Mutating a nanobody against a Rhodobacterales nuclease

The target is a nuclease from Rhodobacterales, possibly a single domain of it: MIRAAALALCAAAPAAAQDVVCLGTAPNWSLRITGDTARLRTTREIDFDIPHRARAEGRDWPRALTLIGLRDSAVVVLDRLQCDAHPVTAHVLTQRGTTPILLTGCCEVVR

The starting nanobody, numbered sequentially along its chain: QVQLVESGGGLVQAGGSLRLSCAASGFTSPPLFAYWYRQAPGKEREWVAAITVLGSLTEYADSVKGRFTISRDNAKNTVYLQMNSLKPEDTAVYYCYVDQKSPYWGQGTQVTVSA

Modelled complex:
Amino acid sequence: MIRAAALALCAAAPAAAQDVVCLGTAPNWSLRITGDTARLRTTREIDFDIPHRARAEGRDWPRALTLIGLRDSAVVVLDRLQCDAHPVTAHVLTQRGTTPILLTGCCEVVR
Amino acid sequence: QVQLVESGGGLVQAGGSLRLSCAASGFTSPPLFAYWYRQAPGKEREWVAAITVLGSLTEYADSVKGRFTISRDNAKNTVYLQMNSLKPEDTAVYYCYVDQKSPYWGQGTQVTVSA
């Protein structure tokens, strides 16, 4: 078998805007990641820039994103763990006031 | 120019079913998230259901889980809420909501569930 995966890698990942969209409960929250920006919706909506991305040392997954907004920050960890029928799980570490919170949910990748 | 128009509300007996529609226009691409909210008289507006653009992720408030199903048809730019096993407690104005850089709300459709 020829390694078609290597050829697909060259063609299958265009530079164009793939969005990652995530949902969770308790309470309802959503996150969209578009290019180098993100929007987190909880009880309010917060826009972030994404100045830094990292992958786990020595691995390709999980991956971490640093989210920086005007008055808020978050760390998003995306992991290739099956989440219901989806290949990606998200964990969002952020704050509600001075109280740290950790949100978790499933993501889909949108072309 | 962006509009959300709900329809399908009405009066129904407890145990019955209704299907709400939210027709969206004026968007250049399908919204990444769509939501249903509801507001009963004298209460705060509450979230009911959410769906992602591809329709593969859905979430529901505990009070409606198992009875309500959110779906969407992007070819028709329409979001649906199938409401089964309706209870008097479900009586409310139901709103479609989309957040694409700005919040967009529909005008609402009344659902009344009689005993």
């Amino acid at each position: 078998m020829i390694r078609a995966a290597a050829l697909a890698l060259c063609a299958a990942a265009p530079a164009a805007a793939q969005d990652v969209v995530c949902l969770g409960t308790a309470p309802n929250w959503s996150l969209r990641i578009t290019g180098d920006t993100a929007r987190l919706r909880t009880t309010r909506e917060i826009d972030f820039d994404i100045p830094h991305r990292a992958r786990a040392e020595g691995r390709d997954w999980p991956r971490a994103l640093t989210l920086i907004g005007l008055r808020d920050s978050a760390v998003v960890v995306l992991d290739r763990l099956q989440c219901d029928a989806h290949p990606v799980t998200a964990h969002v570490l952020t704050q509600r006031g001075t109280t740290p919170i950790l949100l978790t949910g499933c993501c889909e990748v949108v072309r | 120019q962006v509009q959300l128009v709900e329809s399908g509300g009405g009066l129904v007996q407890a145990g019955g079913s209704l299907r709400l529609s939210c027709a969206a226009s004026g968007f250049t691409s399908p919204p990444l998230f769509a939501y249903w909210y509801r507001q009963a008289p004298g209460k705060e507006r509450e979230w009911v259901a959410a769906i992602t653009v591809l329709g593969s992720l859905t979430e529901y408030a505990d009070s409606v889980k198992g009875r309500f199903t959110i779906s969407r048809d992007n070819a028709k730019n329409t979001v649906y809420l199938q409401m089964n096993s309706l209870k008097p407690e479900d009586t409310a104005v139901y709103y479609c909501y989309v957040d694409q850089k700005s919040p967009y709300w529909g005008q609402g459709t009344q659902v009344t569930v009689s005993a």

All structures and binding outcomes here are computer predictions, not laboratory measurements.

1. The nanobody's T52, in CDR2, rests against the target's V21 and L23 and hydrogen-bonds to E108. What does T52S do to the starting design, the first baseline? Predicted binding is reduced, and the variant has no reliable placement on the target. Serine keeps the hydroxyl but lacks the methyl group, which probably supplies useful contact with the two hydrophobic residues.

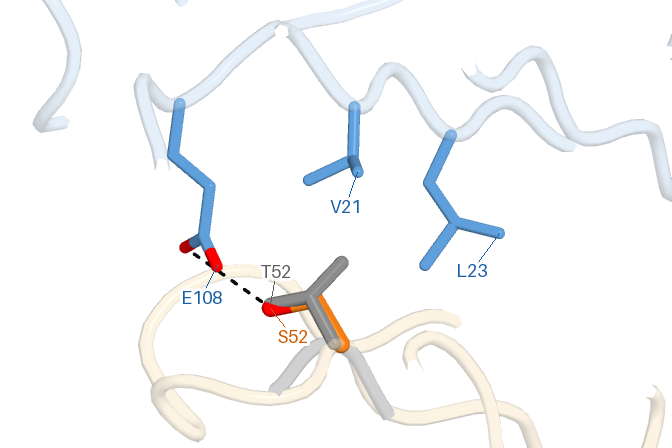
T52S beside the target's V21, L23 and E108, with the old side chain gray, the new one orange and target residues blue. Dashes in these pictures mark polar contacts in a single prediction; a bond that most other predictions lack is treated as absent in the text.

2. Also in CDR2, S56 hydrogen-bonds to the target's E108 and, through its backbone, to H86. How does S56L fare? It reduces predicted binding and leaves the pose uncertain. Leucine has no side-chain donor for the glutamate, and its bulk may crowd the spot.

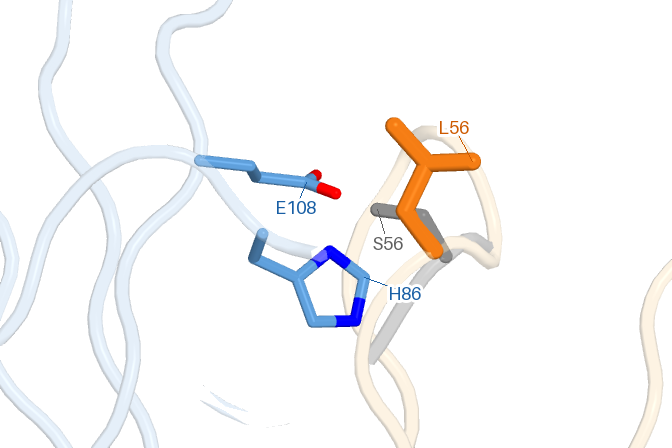
S56L with the target's H86 and E108.

3. V53 of CDR2 leans on V110, in the target's C-terminal tail. What follows from V53R? Predicted binding is reduced, with no dependable model of the complex. A long, charged arginine is probably a poor substitute for a compact contact between valines.

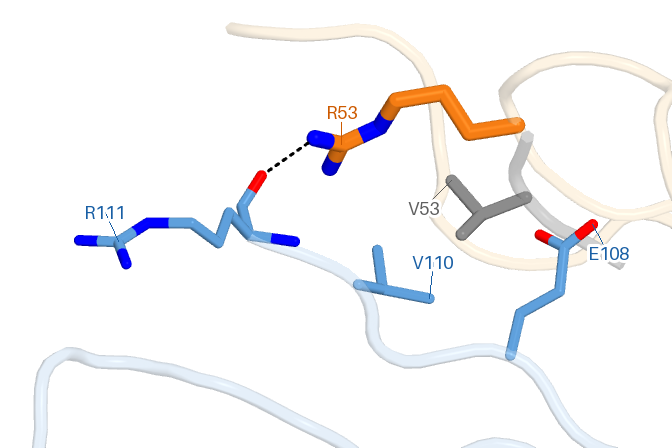
V53R near the target's E108, V110 and R111.

4. In CDR3, D99 forms a salt bridge with the target's R39 but also lies near the like-charged E45. What is the net effect of D99N? The variant shows reduced predicted binding and cannot be positioned with confidence. Asparagine removes attraction and repulsion together, so the attraction seems to be worth more.

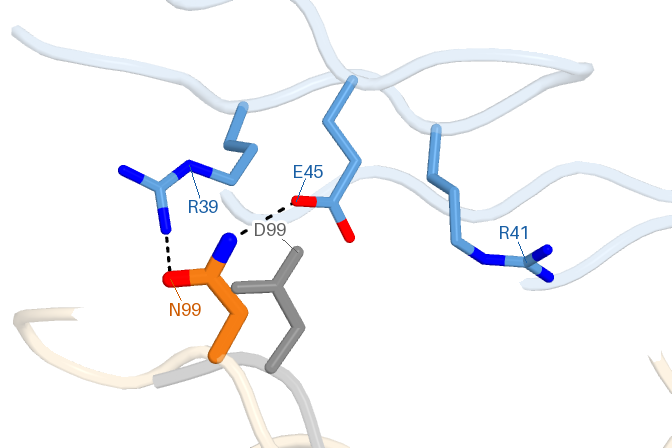
D99N with the target's R39, R41 and E45.

5. L54, in CDR2, touches the target's E108 and V110, and its backbone hydrogen-bonds to E108. How does L54Q compare with the baseline? Predicted binding improves, and this variant becomes the baseline. Q54 keeps the contacts with E108 and trades the one with V110 for a hydrogen bond to the backbone of V109. An amide likely suits this strand end, where backbone groups are available as partners.

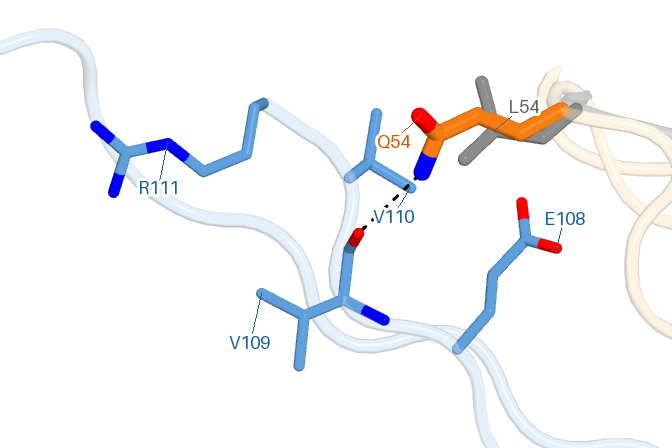
L54Q alongside the target's E108, V109, V110 and R111.

6. Within CDR2, I51 only grazes the target's L23, while V53 meets V110. What happens when I51V and V53F are combined? Together they reduce predicted binding, and no clear pose emerges. The phenyl ring may be too large for the valine's place, or the shorter residue at 51 may support the loop less well. Neither effect is isolated.

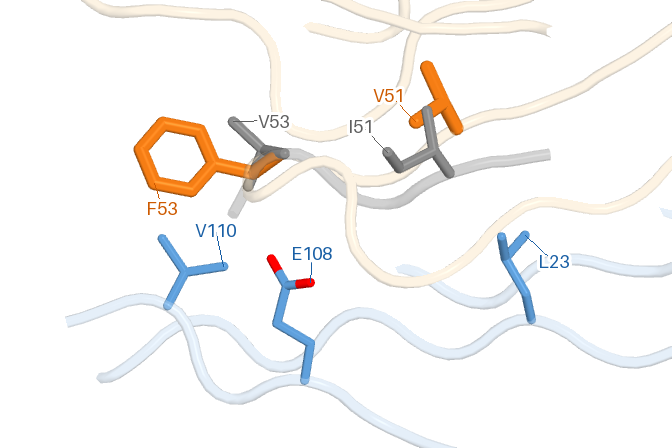
I51V and V53F with the target's L23, E108 and V110.

7. L57 of CDR2 lies along the target strand formed by C106, C107 and E108. What does L57D do? Predicted binding is sharply reduced, and the complex is no longer well defined. Aspartate probably forfeits hydrophobic contact with the cysteines while bringing a negative charge close to E108.

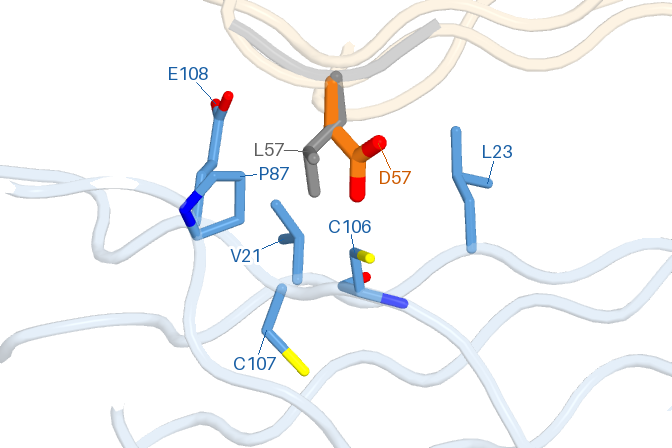
L57D laid onto the baseline's pose, with the target's V21, L23, P87, C106, C107 and E108.

8. Y97, in CDR3, lies against the target's R41 and hydrogen-bonds to it. What comes of Y97W? The mutation reduces predicted binding and makes the placement unreliable. Tryptophan can stack against arginine, but it is larger and lacks the hydroxyl, which likely matters here.

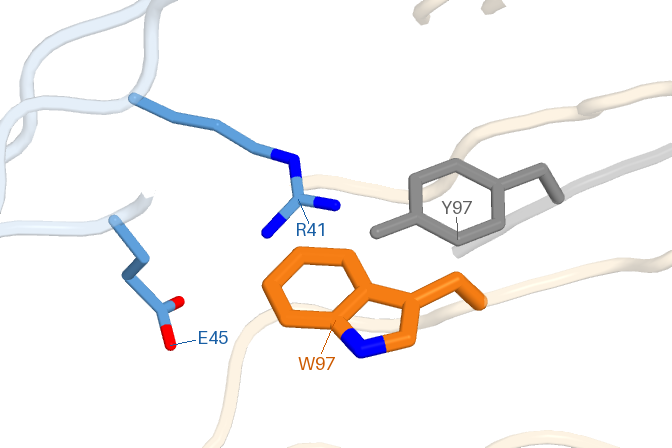
Y97W next to the target's R41 and E45.

9. The nanobody's V53 still contacts the target's V110. How does V53S perform? Predicted binding is reduced, without a trustworthy pose. Serine offers little nonpolar surface. Taken with the arginine and phenylalanine variants, this suggests that the position favors a side chain that is both compact and hydrophobic.

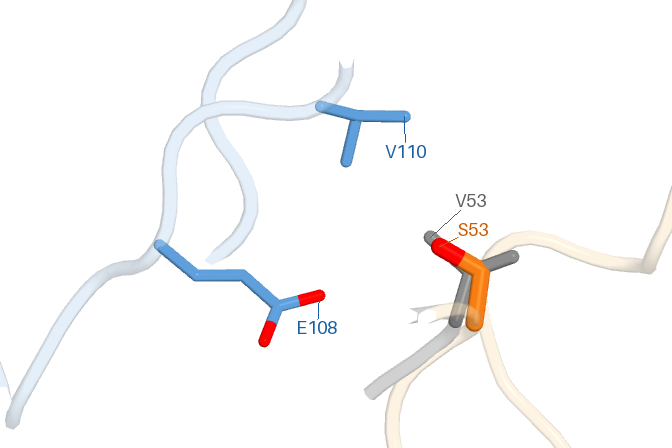
V53S with the target's E108 and V110.

10. In the current baseline, S56 hydrogen-bonds to the target's E108 through both side chain and backbone, and L57 covers C106 through E108. What results from S56K with L57E? There is a large reduction in predicted binding, and the pose is unresolved. Lysine could in principle pair with E108, but the variant loses both the small hydroxyl and the leucine. The echo of L57D points to the acid at 57, though either mutation may contribute.

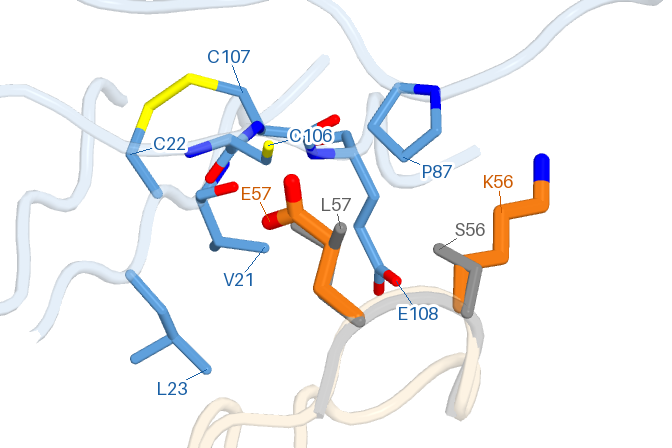
S56K and L57E laid onto the baseline's pose, with the target's V21, C22, L23, C106, C107 and E108.

11. F33, in CDR1, spans the target's V21 through L23 and S30 through R32. D99 of CDR3 sits near the target's E45, with no steady salt bridge in this baseline. How do F33M and D99S fare as a pair? Predicted binding is greatly reduced, and the nanobody finds no convincing position. Flexible methionine may fit the strands poorly, and serine, like asparagine before it, removes a charge near the target's arginines. The loss cannot be assigned to one mutation.

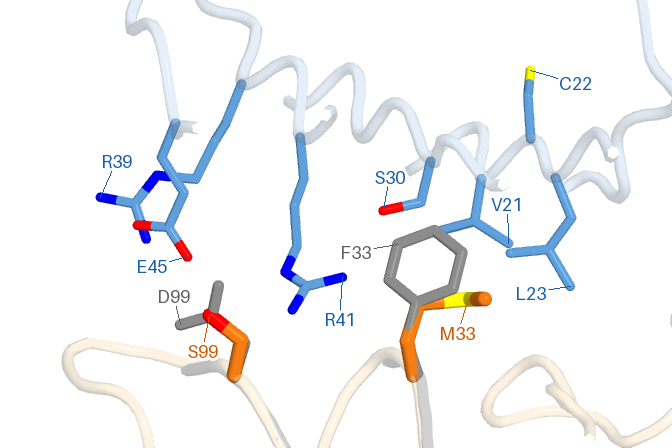
F33M and D99S laid onto the baseline's pose, with the target's V21, L23, S30, R39, R41 and E45.

12. F33 remains in the baseline, bridging the target strands that carry V21 and S30. What does F33L do on its own? Predicted binding improves greatly, making this the new baseline. L33 touches a smaller patch, V21 and L23. Elsewhere, the nanobody's L32 gains contact with the target's V110 and Y35 settles against S30, while Q54 loses its bond to V109. A smaller, branched hydrophobe may let CDR1 seat better, although the contacts alone do not explain the size of the gain.

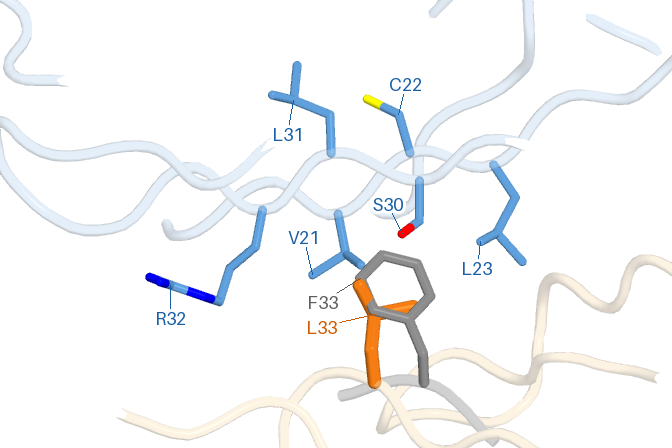
F33L with the target's V21, C22, L23, S30, L31 and R32.

13. P103, in CDR3, makes no lasting contact with the target. What is the effect of P103V? Predicted binding is essentially unchanged, so the baseline keeps its proline. V103 reaches the target's R39, but the nanobody's Q100 loses a backbone hydrogen bond to that arginine. The two changes may cancel.

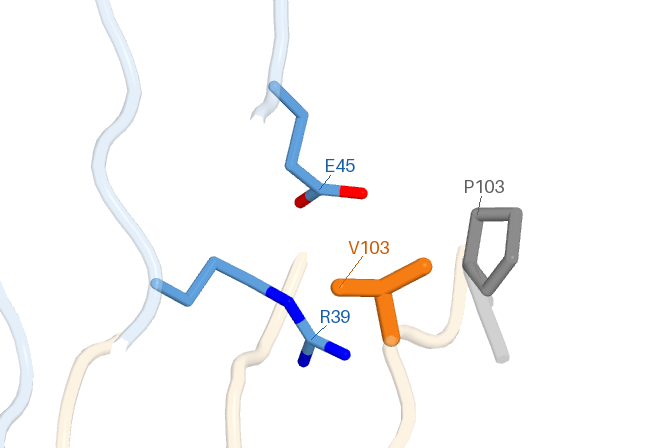
P103V near the target's R39 and E45.

14. The nanobody's L33 contacts the target's V21 and L23, and L57 contacts H86 and C106 through E108. What do L33Q and L57A do together? They reduce predicted binding by a wide margin and leave the binding mode in doubt. One leucine turns polar and the other shrinks, so hydrophobic contact is probably lost in both places, in unknown shares.

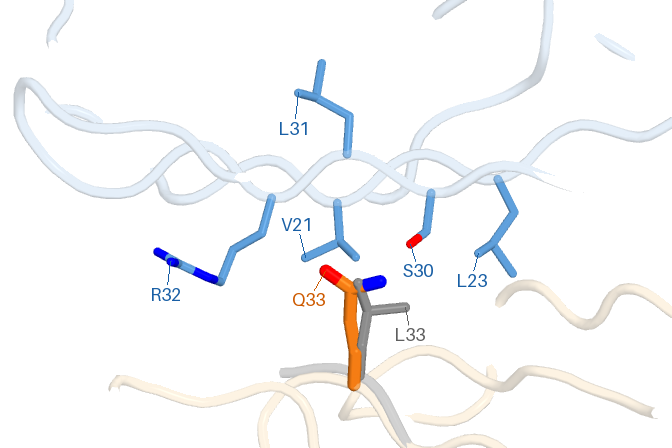
L33Q laid onto the baseline's pose, with the target's V21, L23, S30, L31 and R32.

15. K101 of CDR3 hydrogen-bonds to the target's R39 through its backbone. How does K101S compare? Predicted binding is reduced. S101 keeps the same backbone bond, so the contacts do not account for the result. The lysine may help through loop shape or longer-range electrostatics.

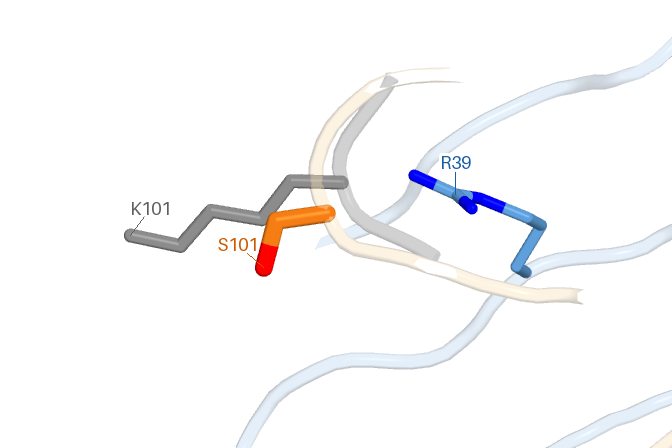
K101S with the target's R39.

16. Y35, in CDR1, touches the target's S30 and R41 and hydrogen-bonds to S30, while P103 has no steady partner. What happens with Y35F plus P103V? Predicted binding improves, and both mutations enter the baseline. F35 stays against S30 without the hydrogen bond, and V103 meets R39. The nanobody's V53 gains a backbone bond to the target's E108, D99 is no longer close to E45, and Q100 again loses its bond to R39. Since P103V alone was neutral, Y35F likely drives the gain, by itself or in concert with the valine. Burying the tyrosine hydroxyl may have cost more than its bond returned.

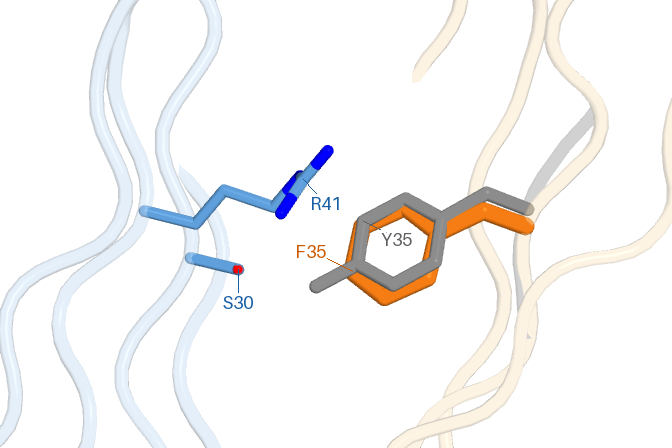
Y35F with the target's S30 and R41.

The best design carries F33L, Y35F, L54Q and P103V, and its predicted binding is greatly improved over the start, with a confidently modelled interface: QVQLVESGGGLVQAGGSLRLSCAASGFTSPPLLAFWYRQAPGKEREWVAAITVQGSLTEYADSVKGRFTISRDNAKNTVYLQMNSLKPEDTAVYYCYVDQKSVYWGQGTQVTVSA

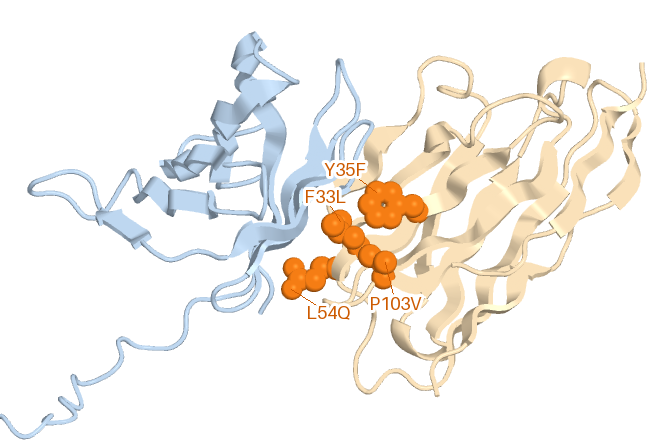
The whole final complex, with the target pale blue, the nanobody pale orange and the side chains that differ from the start as orange spheres.

Against the target's strands around V21, L23 and S30, the predictions favor well-fitted nonpolar groups: leucine over phenylalanine at nanobody position 33, a ring without a hydroxyl at 35, and the methyl group of T52.

Along the target's C106 through R111, they favor a CDR2 that mixes hydrogen bonding with hydrophobic contact. T52 and S56 offer small hydroxyls to E108, and the backbone at 53, 54 and 56 bonds to it too. L57 covers the cysteines, V53 meets V110, and Q54 supplies an amide for the target's backbone, at R111 in the final model.

The target's arginines are predicted to suit tyrosines and an acid. The nanobody's Y37 and Y97 hydrogen-bond to R41, and D99 ends up in salt bridges with R32 and R39. Lysine is preferred to serine at 101, for reasons that remain unclear.

The predictions argue against an acid at 57, bulk at 56, a large or polar residue at 53, tryptophan at 97 and removing the charge at 99. The steepest predicted losses all involve giving up leucine at 57 or, in paired mutations, placing methionine or glutamine at 33.